Biochemist: The target is an archaeal MobA-like NTP transferase domain-containing protein.

Target sequence: MNYFSLIDRTRQEPPPHERNIMHQLYAIVLAAGNSQRLGQPKAMVPIIMDGQEIPLIKWMVERLEASGITPIVVTNQDLLVPVTFAIPERSVLLNPAPEKGRTGTIQCGLATIISKAKGKRQLNVLIVPVDRPGFSNSTLEVLRHTDSTACPTKDGRGGHPVLITSSDVERIMLAEPETPLRDLISPMRINVADKYLHLNIDTPEDLENLQQIAEELR

Starting nanobody, numbered sequentially: QVQLVESGGGLVQAGGSLRLSCGASGTTGELLAAGWYRQASGKQRELVASILMNGYPSYADSVKGRFTISRDNAKNTVYLQMNSLKPEDTAVYYCKAVLWRNGRPYSYWGQGTQVTVSS

Here is the predicted structure of the unmutated complex.
Amino acid sequence: MNYFSLIDRTRQEPPPHERNIMHQLYAIVLAAGNSQRLGQPKAMVPIIMDGQEIPLIKWMVERLEASGITPIVVTNQDLLVPVTFAIPERSVLLNPAPEKGRTGTIQCGLATIISKAKGKRQLNVLIVPVDRPGFSNSTLEVLRHTDSTACPTKDGRGGHPVLITSSDVERIMLAEPETPLRDLISPMRINVADKYLHLNIDTPEDLENLQQIAEELR
Amino acid sequence: QVQLVESGGGLVQAGGSLRLSCGASGTTGELLAAGWYRQASGKQRELVASILMNGYPSYADSVKGRFTISRDNAKNTVYLQMNSLKPEDTAVYYCKAVLWRNGRPYSYWGQGTQVTVSS
Repeated sequence: MNYFSLIDRTRQEPPPHERNIMHQLYAIVLAAGNSQRLGQPKAMVPIIMDGQEIPLIKWMVERLEASGITPIVVTNQDLLVPVTFAIPERSVLLNPAPEKGRTGTIQCGLATIISKAKGKRQLNVLIVPVDRPGFSNSTLEVLRHTDSTACPTKDGRGGHPVLITSSDVERIMLAEPETPLRDLISPMRINVADKYLHLNIDTPEDLENLQQIAEELR
Repeated sequence: QVQLVESGGGLVQAGGSLRLSCGASGTTGELLAAGWYRQASGKQRELVASILMNGYPSYADSVKGRFTISRDNAKNTVYLQMNSLKPEDTAVYYCKAVLWRNGRPYSYWGQGTQVTVSS
């Protein structure tokens, strides 16, 4: 069941090209980095949900889907098989050169989204690092309804996810994969109250609180 | 190997028009994105127009309303229609394209075409 099917069709609709864009929000889930400090792949860190152990990547993907967002996961060669088995009905893409940087990983996801898109549209996409799971559902809703490139902000720091809009999608696609994302976009900052916005899963200490935080973010 | 071939540059009087073309040869890949850049003597290369395969065009402020980027639906060809040309539009114009080939994006540059606008 798609929650958007509950929208009253008697309301005034946007022009056709804008309406097509508003029905399809993609998220590129960045899972191409390896963690040497954590001793295991971040995407595969276990979380207990409803009595079942599931990997972080599966929990992340399901959270996005529950908010009506279509995930596109981009990973590396070592993780391609385990991630595919963890989320078997979803798009899992390989970045063959993740060492070139985050922009190259985003380009892999964008190229796939662009190649699948039908008709003329404005393209808005969320960028979601797998190791930054601390955003709230309300933050996703704020970003969904934002009309420019934006990120959530707490305590004077920008966070994730980042919404990118069509002109910045173009700039990213045309850039070299080594170009830092901060050189390509300047997100509008949106203040949020998310308690865990800046959670970064990088060390074993970060894992100790992840289970409680995941339960709070349900 | 894929090569981008640019054409349509030349000398034109101020107020005139030129149409640049950029076509990909030697490939069956699908065009995902394209952009036109220009570089005037002694200046940095700048993006002036861009388009995604299924998106709306974007323009630098200096060319809005005068330049139009478009693509041919049947070919991997991109055009830049340049109207109301000014001497400050004088530059080498470069095409950049991203092609979707075998499930991966690949970027290519053209070699450039000179546009000279006389006062």

Structural biologist: Every complex here is a model, and every binding outcome is predicted from those models rather than measured.

Biochemist: What does G35R do in the nanobody's CDR1?

Structural biologist: It is expected to reduce affinity, so the starting design remains our template. Glycine only grazes target L174, and the arginine variant has no reliable pose, perhaps for lack of room.

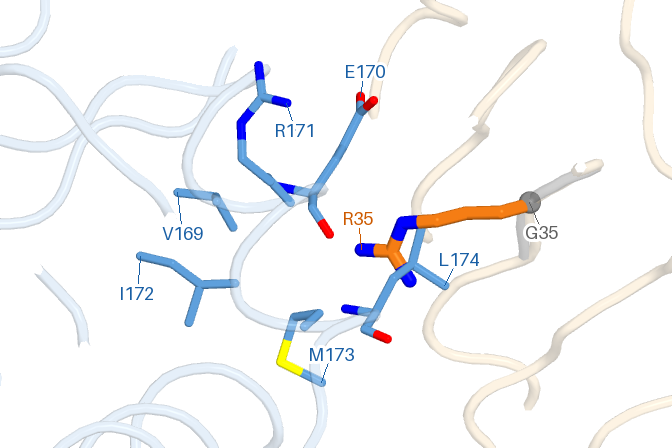
G35R overlaid on the earlier pose near target E170 and L174, with the old side chain gray, the new orange and the target blue. These views use one predicted model apiece and draw its polar contacts as dashes; only those that persist from model to model count as bonds in the text.

Biochemist: And P105F in CDR3?

Structural biologist: It outperforms in silico and becomes the template. Proline touches target A111, while phenylalanine also reaches Q107, C108 and M173. Covering more of these helices probably outweighs binder V98 losing contact with M173.

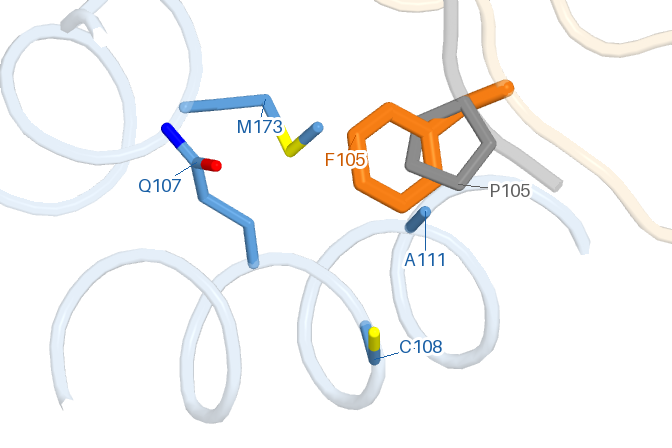
P105F with target Q107, C108, A111 and M173.

Biochemist: What about L52F in CDR2?

Structural biologist: It underperforms badly in silico and is dropped. Leucine rests against target I114 and E170, where a rigid ring may not fit; the variant cannot be placed with confidence.

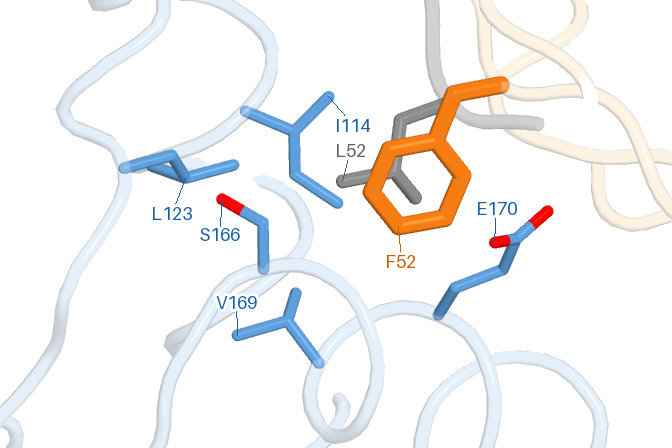
L52F near target I114, L123 and E170.

Biochemist: How do A33V and Y56F fare together?

Structural biologist: They are expected to enhance affinity greatly, and both are kept. Valine extends alanine's contact with target L174 to E170 and M173, plausibly filling a gap. Without its hydroxyl, ring 56 shifts from target K120 and R121 to R121, Q122 and S166. Binder N54 gains hydrogen bonds to the target backbone at G119 and R121, though binder M53 loses its packing. Neither mutation can be credited alone.

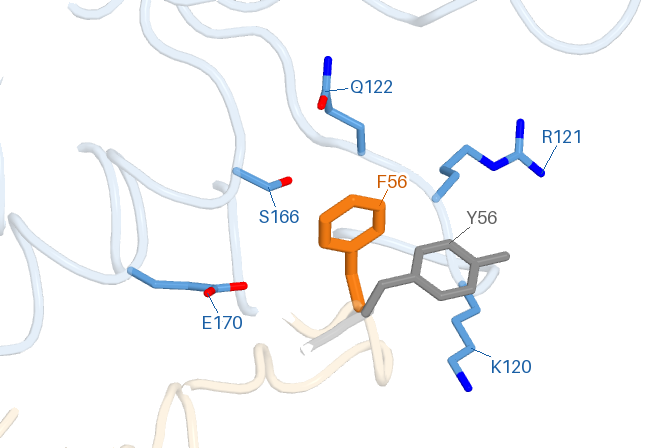
Y56F with target K120, R121, Q122 and S166.

Biochemist: What happens with the reversal F105P?

Structural biologist: Predicted affinity falls sharply, so phenylalanine stays. Proline retains target A111 but gives up Q107, C108 and M173, supporting the value of covering that patch.

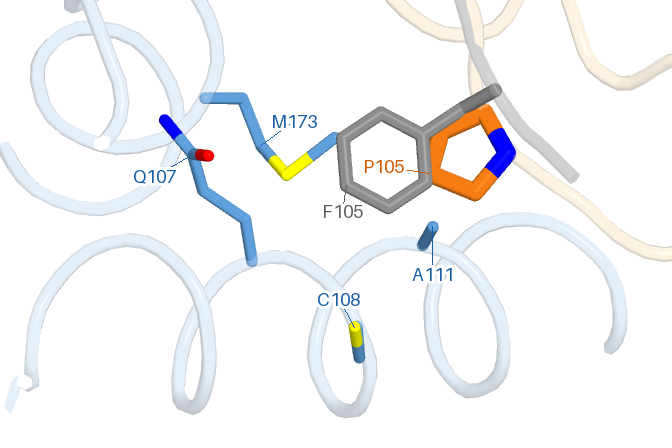
F105P with target Q107, C108, A111 and M173.

Biochemist: And V33L with F56L?

Structural biologist: The pair substantially underperforms in silico and is discarded. No dependable pose shows what replaces valine's packing around target M173 or the ring's against Q122. Both positions remain hydrophobic, suggesting that shape matters at one or both.

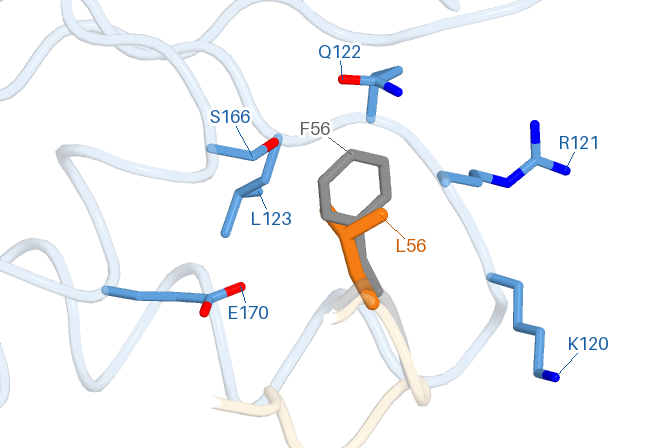
F56L near target R121, Q122 and S166.

Biochemist: What does G55A do?

Structural biologist: It is expected to reduce affinity greatly, so glycine stays. Either residue merely brushes target K120, but neighboring binder N54 loses its packing on target A117 and its bonds to the G119 and R121 backbone. Glycine may permit a turn that alanine strains.

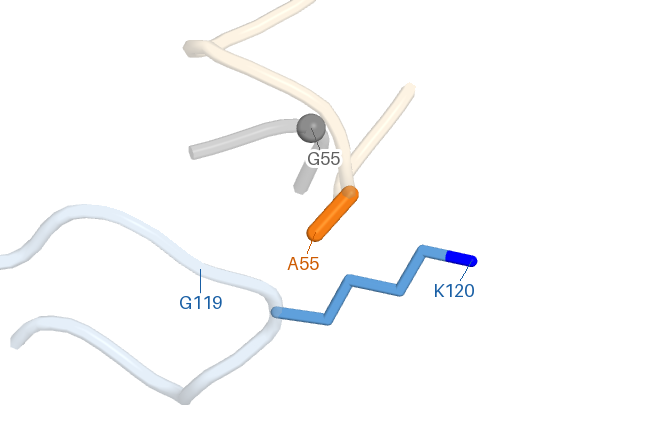
G55A beside target G119 and K120.

Biochemist: How about L32P, V33A, G55V and F56N in one round?

Structural biologist: They fall far below the template in silico, without a trustworthy pose, and none is kept. Leucine's packing on target A111, I114 and S115 is at risk, positions 33 and 56 lose nonpolar surface, and the flexible glycine goes. Any of these could contribute.

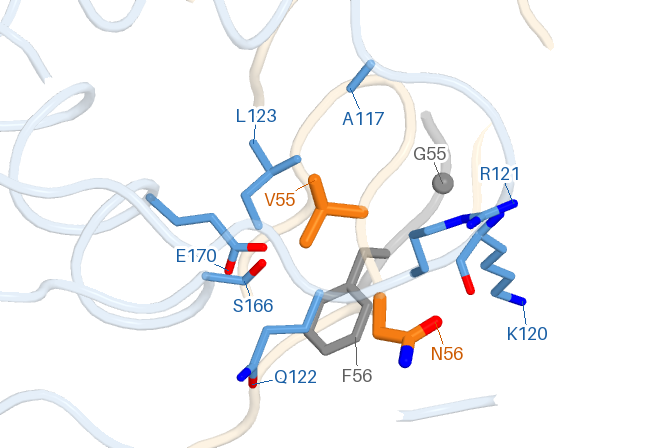
F56N and G55V overlaid on the earlier pose near target K120, R121 and Q122.

Biochemist: And V33E with P57W?

Structural biologist: A large loss of affinity is predicted, and the template stands. Glutamate would put negative charge where valine meets target E170, and tryptophan adds bulk where proline meets target K120. With the pose uncertain, repulsion and crowding are only guesses.

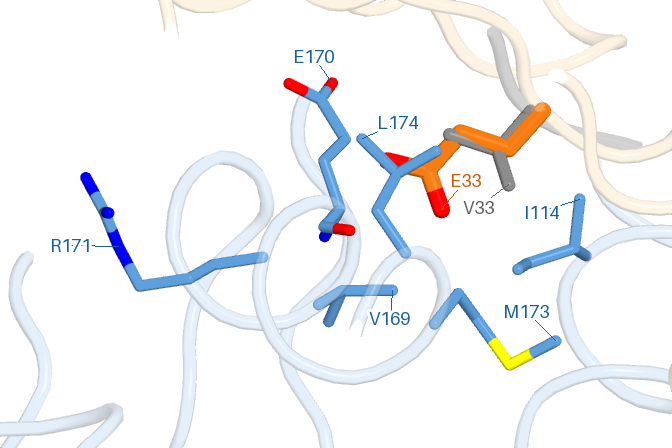
V33E overlaid on the earlier pose near target E170, M173 and L174.

Biochemist: What comes of L52R with N54W?

Structural biologist: They underperform severely in silico, yield no convincing pose and are rejected. Arginine brings charge to leucine's place against target I114 and L123, while tryptophan probably cannot reproduce asparagine's bonds to the target backbone.

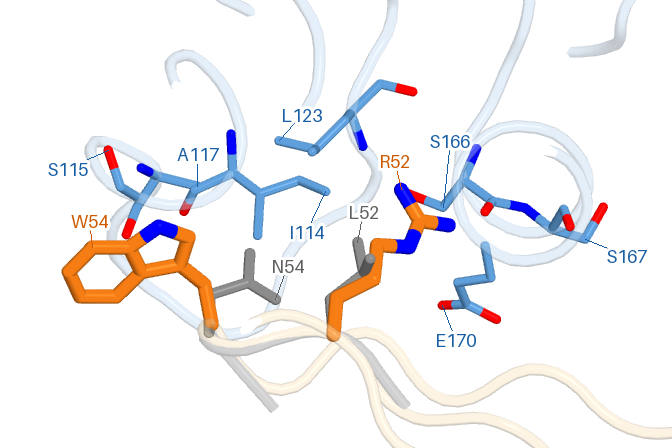
N54W and L52R overlaid on the earlier pose near target I114, A117 and L123.

Biochemist: What about P57A, W100F, R104L and F105P?

Structural biologist: Together they are expected to enhance affinity, and all enter the template. Position 57 leaves target K120 and just skims E170. Phenylalanine 100 adds target S115 to tryptophan's contact with A111, and leucine 104 meets target P96, where arginine had no stable partner. Proline 105 now covers the same patch as phenylalanine did, unlike in the earlier reversal. Its new neighbors may reposition CDR3, though no mutation's share is isolated.

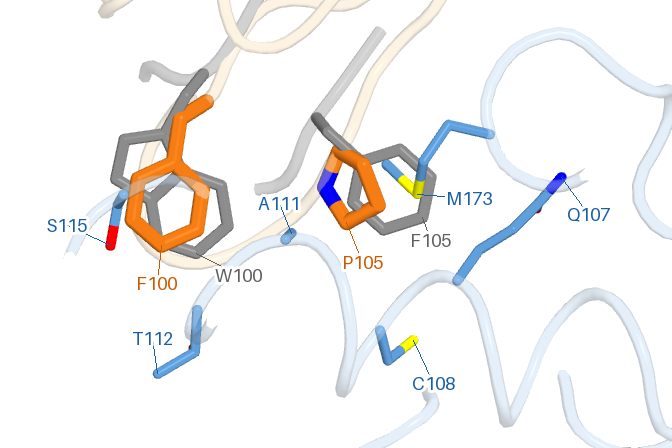
F105P and W100F with target Q107, A111, S115 and M173.

Biochemist: How does N54T compare?

Structural biologist: It performs about the same in silico, so asparagine remains. Threonine trades the backbone bonds at target G119 and R121 for packing on A117. New contacts may compensate, including binder L52 with target V169 and binder M53 with target I114.

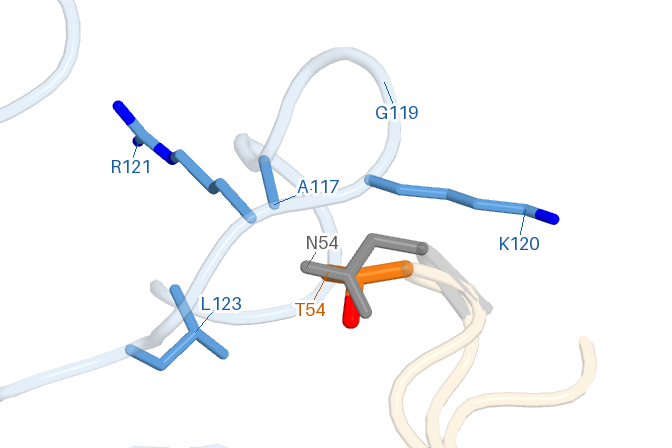
N54T with target A117, G119 and R121.

Biochemist: And T28D, V33I, A57P and F100Y?

Structural biologist: The set is expected to reduce affinity sharply and is dropped. Tyrosine adds a hydrogen bond to target T112, but isoleucine loses target M173, and binder N54 loses its bond to target G119. Neither D28 nor P57 of the binder engages the target consistently. The new bond apparently cannot offset the other changes.

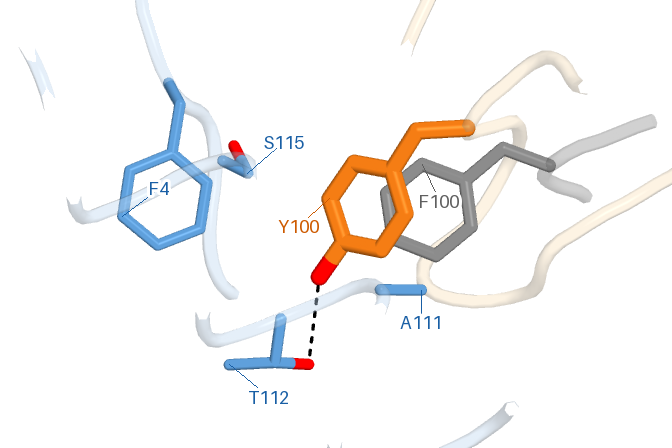
F100Y with target A111, T112 and S115.

Biochemist: What does G35R do on this template?

Structural biologist: It underperforms heavily in silico, so glycine is retained. Where glycine hardly reaches target L174, arginine lies against it and forms a salt bridge with E170. However, binder L32, L47 and S50 lose their packing on target S115, L174 and E170, respectively. The long side chain seems to displace useful neighbors.

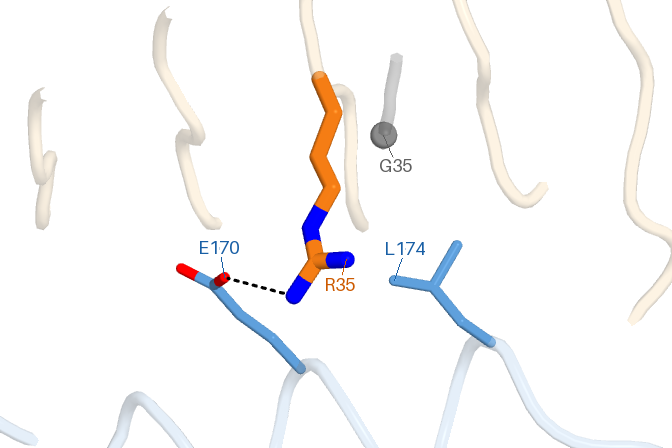
G35R with target E170 and L174.

Biochemist: And N54S?

Structural biologist: Predicted affinity is essentially unchanged, and the template holds. Serine still touches target G119 and bonds to the backbone at K120 instead of G119 and R121. Several small polar residues appear to suit this loop.

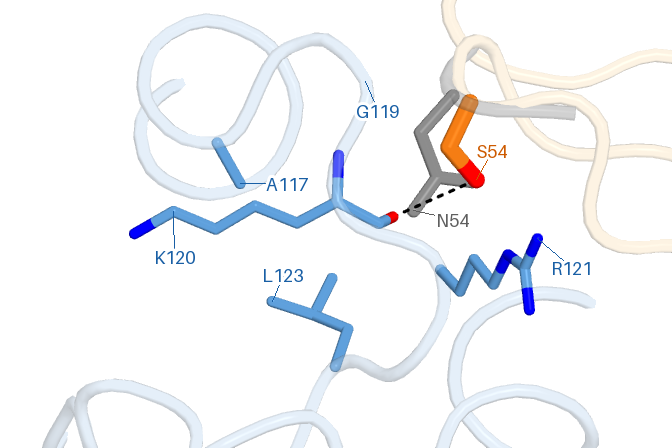
N54S with target G119, K120 and R121.

Biochemist: How about V33I with R101I?

Structural biologist: The pair underperforms in silico and is not kept. Isoleucine 33 touches the same target residues as valine, and position 101 has no lasting contact before or after. Binder L52 loses target S166 while binder M53 gains target S115, so the contacts offer no clear explanation.

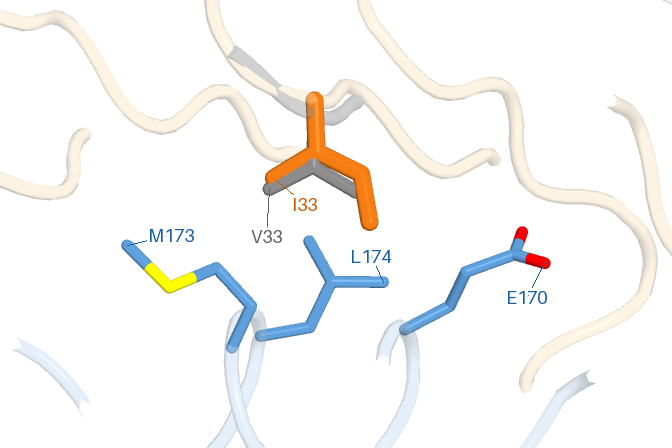
V33I with target E170, M173 and L174.

Biochemist: What about S58R, V98F, L104M and P105L?

Structural biologist: They are expected to reduce affinity greatly and are set aside. Serine's hydroxyl, which bonds to target E170, is removed, and the CDR3 residues facing target M173, P96 and A111 change shape. Crowding is plausible, but there is no reliable pose to confirm it.

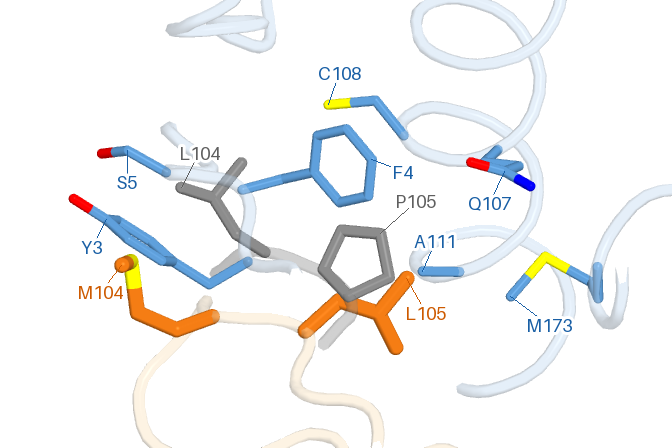
P105L and L104M near target Q107, C108, A111 and M173.

Biochemist: Which design comes out best overall?

Structural biologist: The template from round eleven, which far outperforms the start in silico. It carries A33V, Y56F, P57A, W100F and R104L, with proline restored at 105.

Final sequence: QVQLVESGGGLVQAGGSLRLSCGASGTTGELLVAGWYRQASGKQRELVASILMNGFASYADSVKGRFTISRDNAKNTVYLQMNSLKPEDTAVYYCKAVLFRNGLPYSYWGQGTQVTVSS

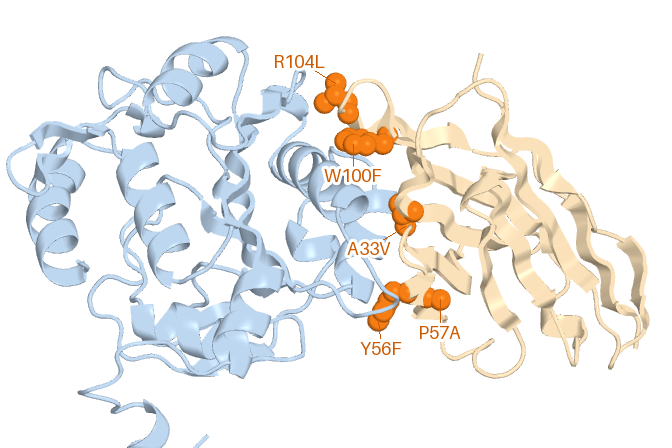
The final complex, with the target pale blue, the binder pale orange and side chains that differ from the start as orange spheres.

Biochemist: So what does this target want from a binder?

Structural biologist: The predictions favor closely fitted nonpolar side chains on its helices. Binder L32, F100 and P105 cover the surface around target A111; binder V33, L47 and V98 cover target M173 and L174; and binder L52 lies between target I114 and E170. At the edges, binder F56 meets target Q122 and S166, and binder L104 meets target P96. Whether phenylalanine or proline suits 105 appears to depend on its surroundings.

Polar contacts complete the modelled interface. Binder S50 and S58 hydrogen-bond to target E170, binder K96 pairs with target E176, and a small polar residue at 54 faces the target loop around G119.

The predictions favor keeping glycine at binder positions 35 and 55, leucine at 52 and valine at 33, although every change at 33 comes with other mutations. They disfavor added bulk or charge at these sites, even when it offers a new salt bridge.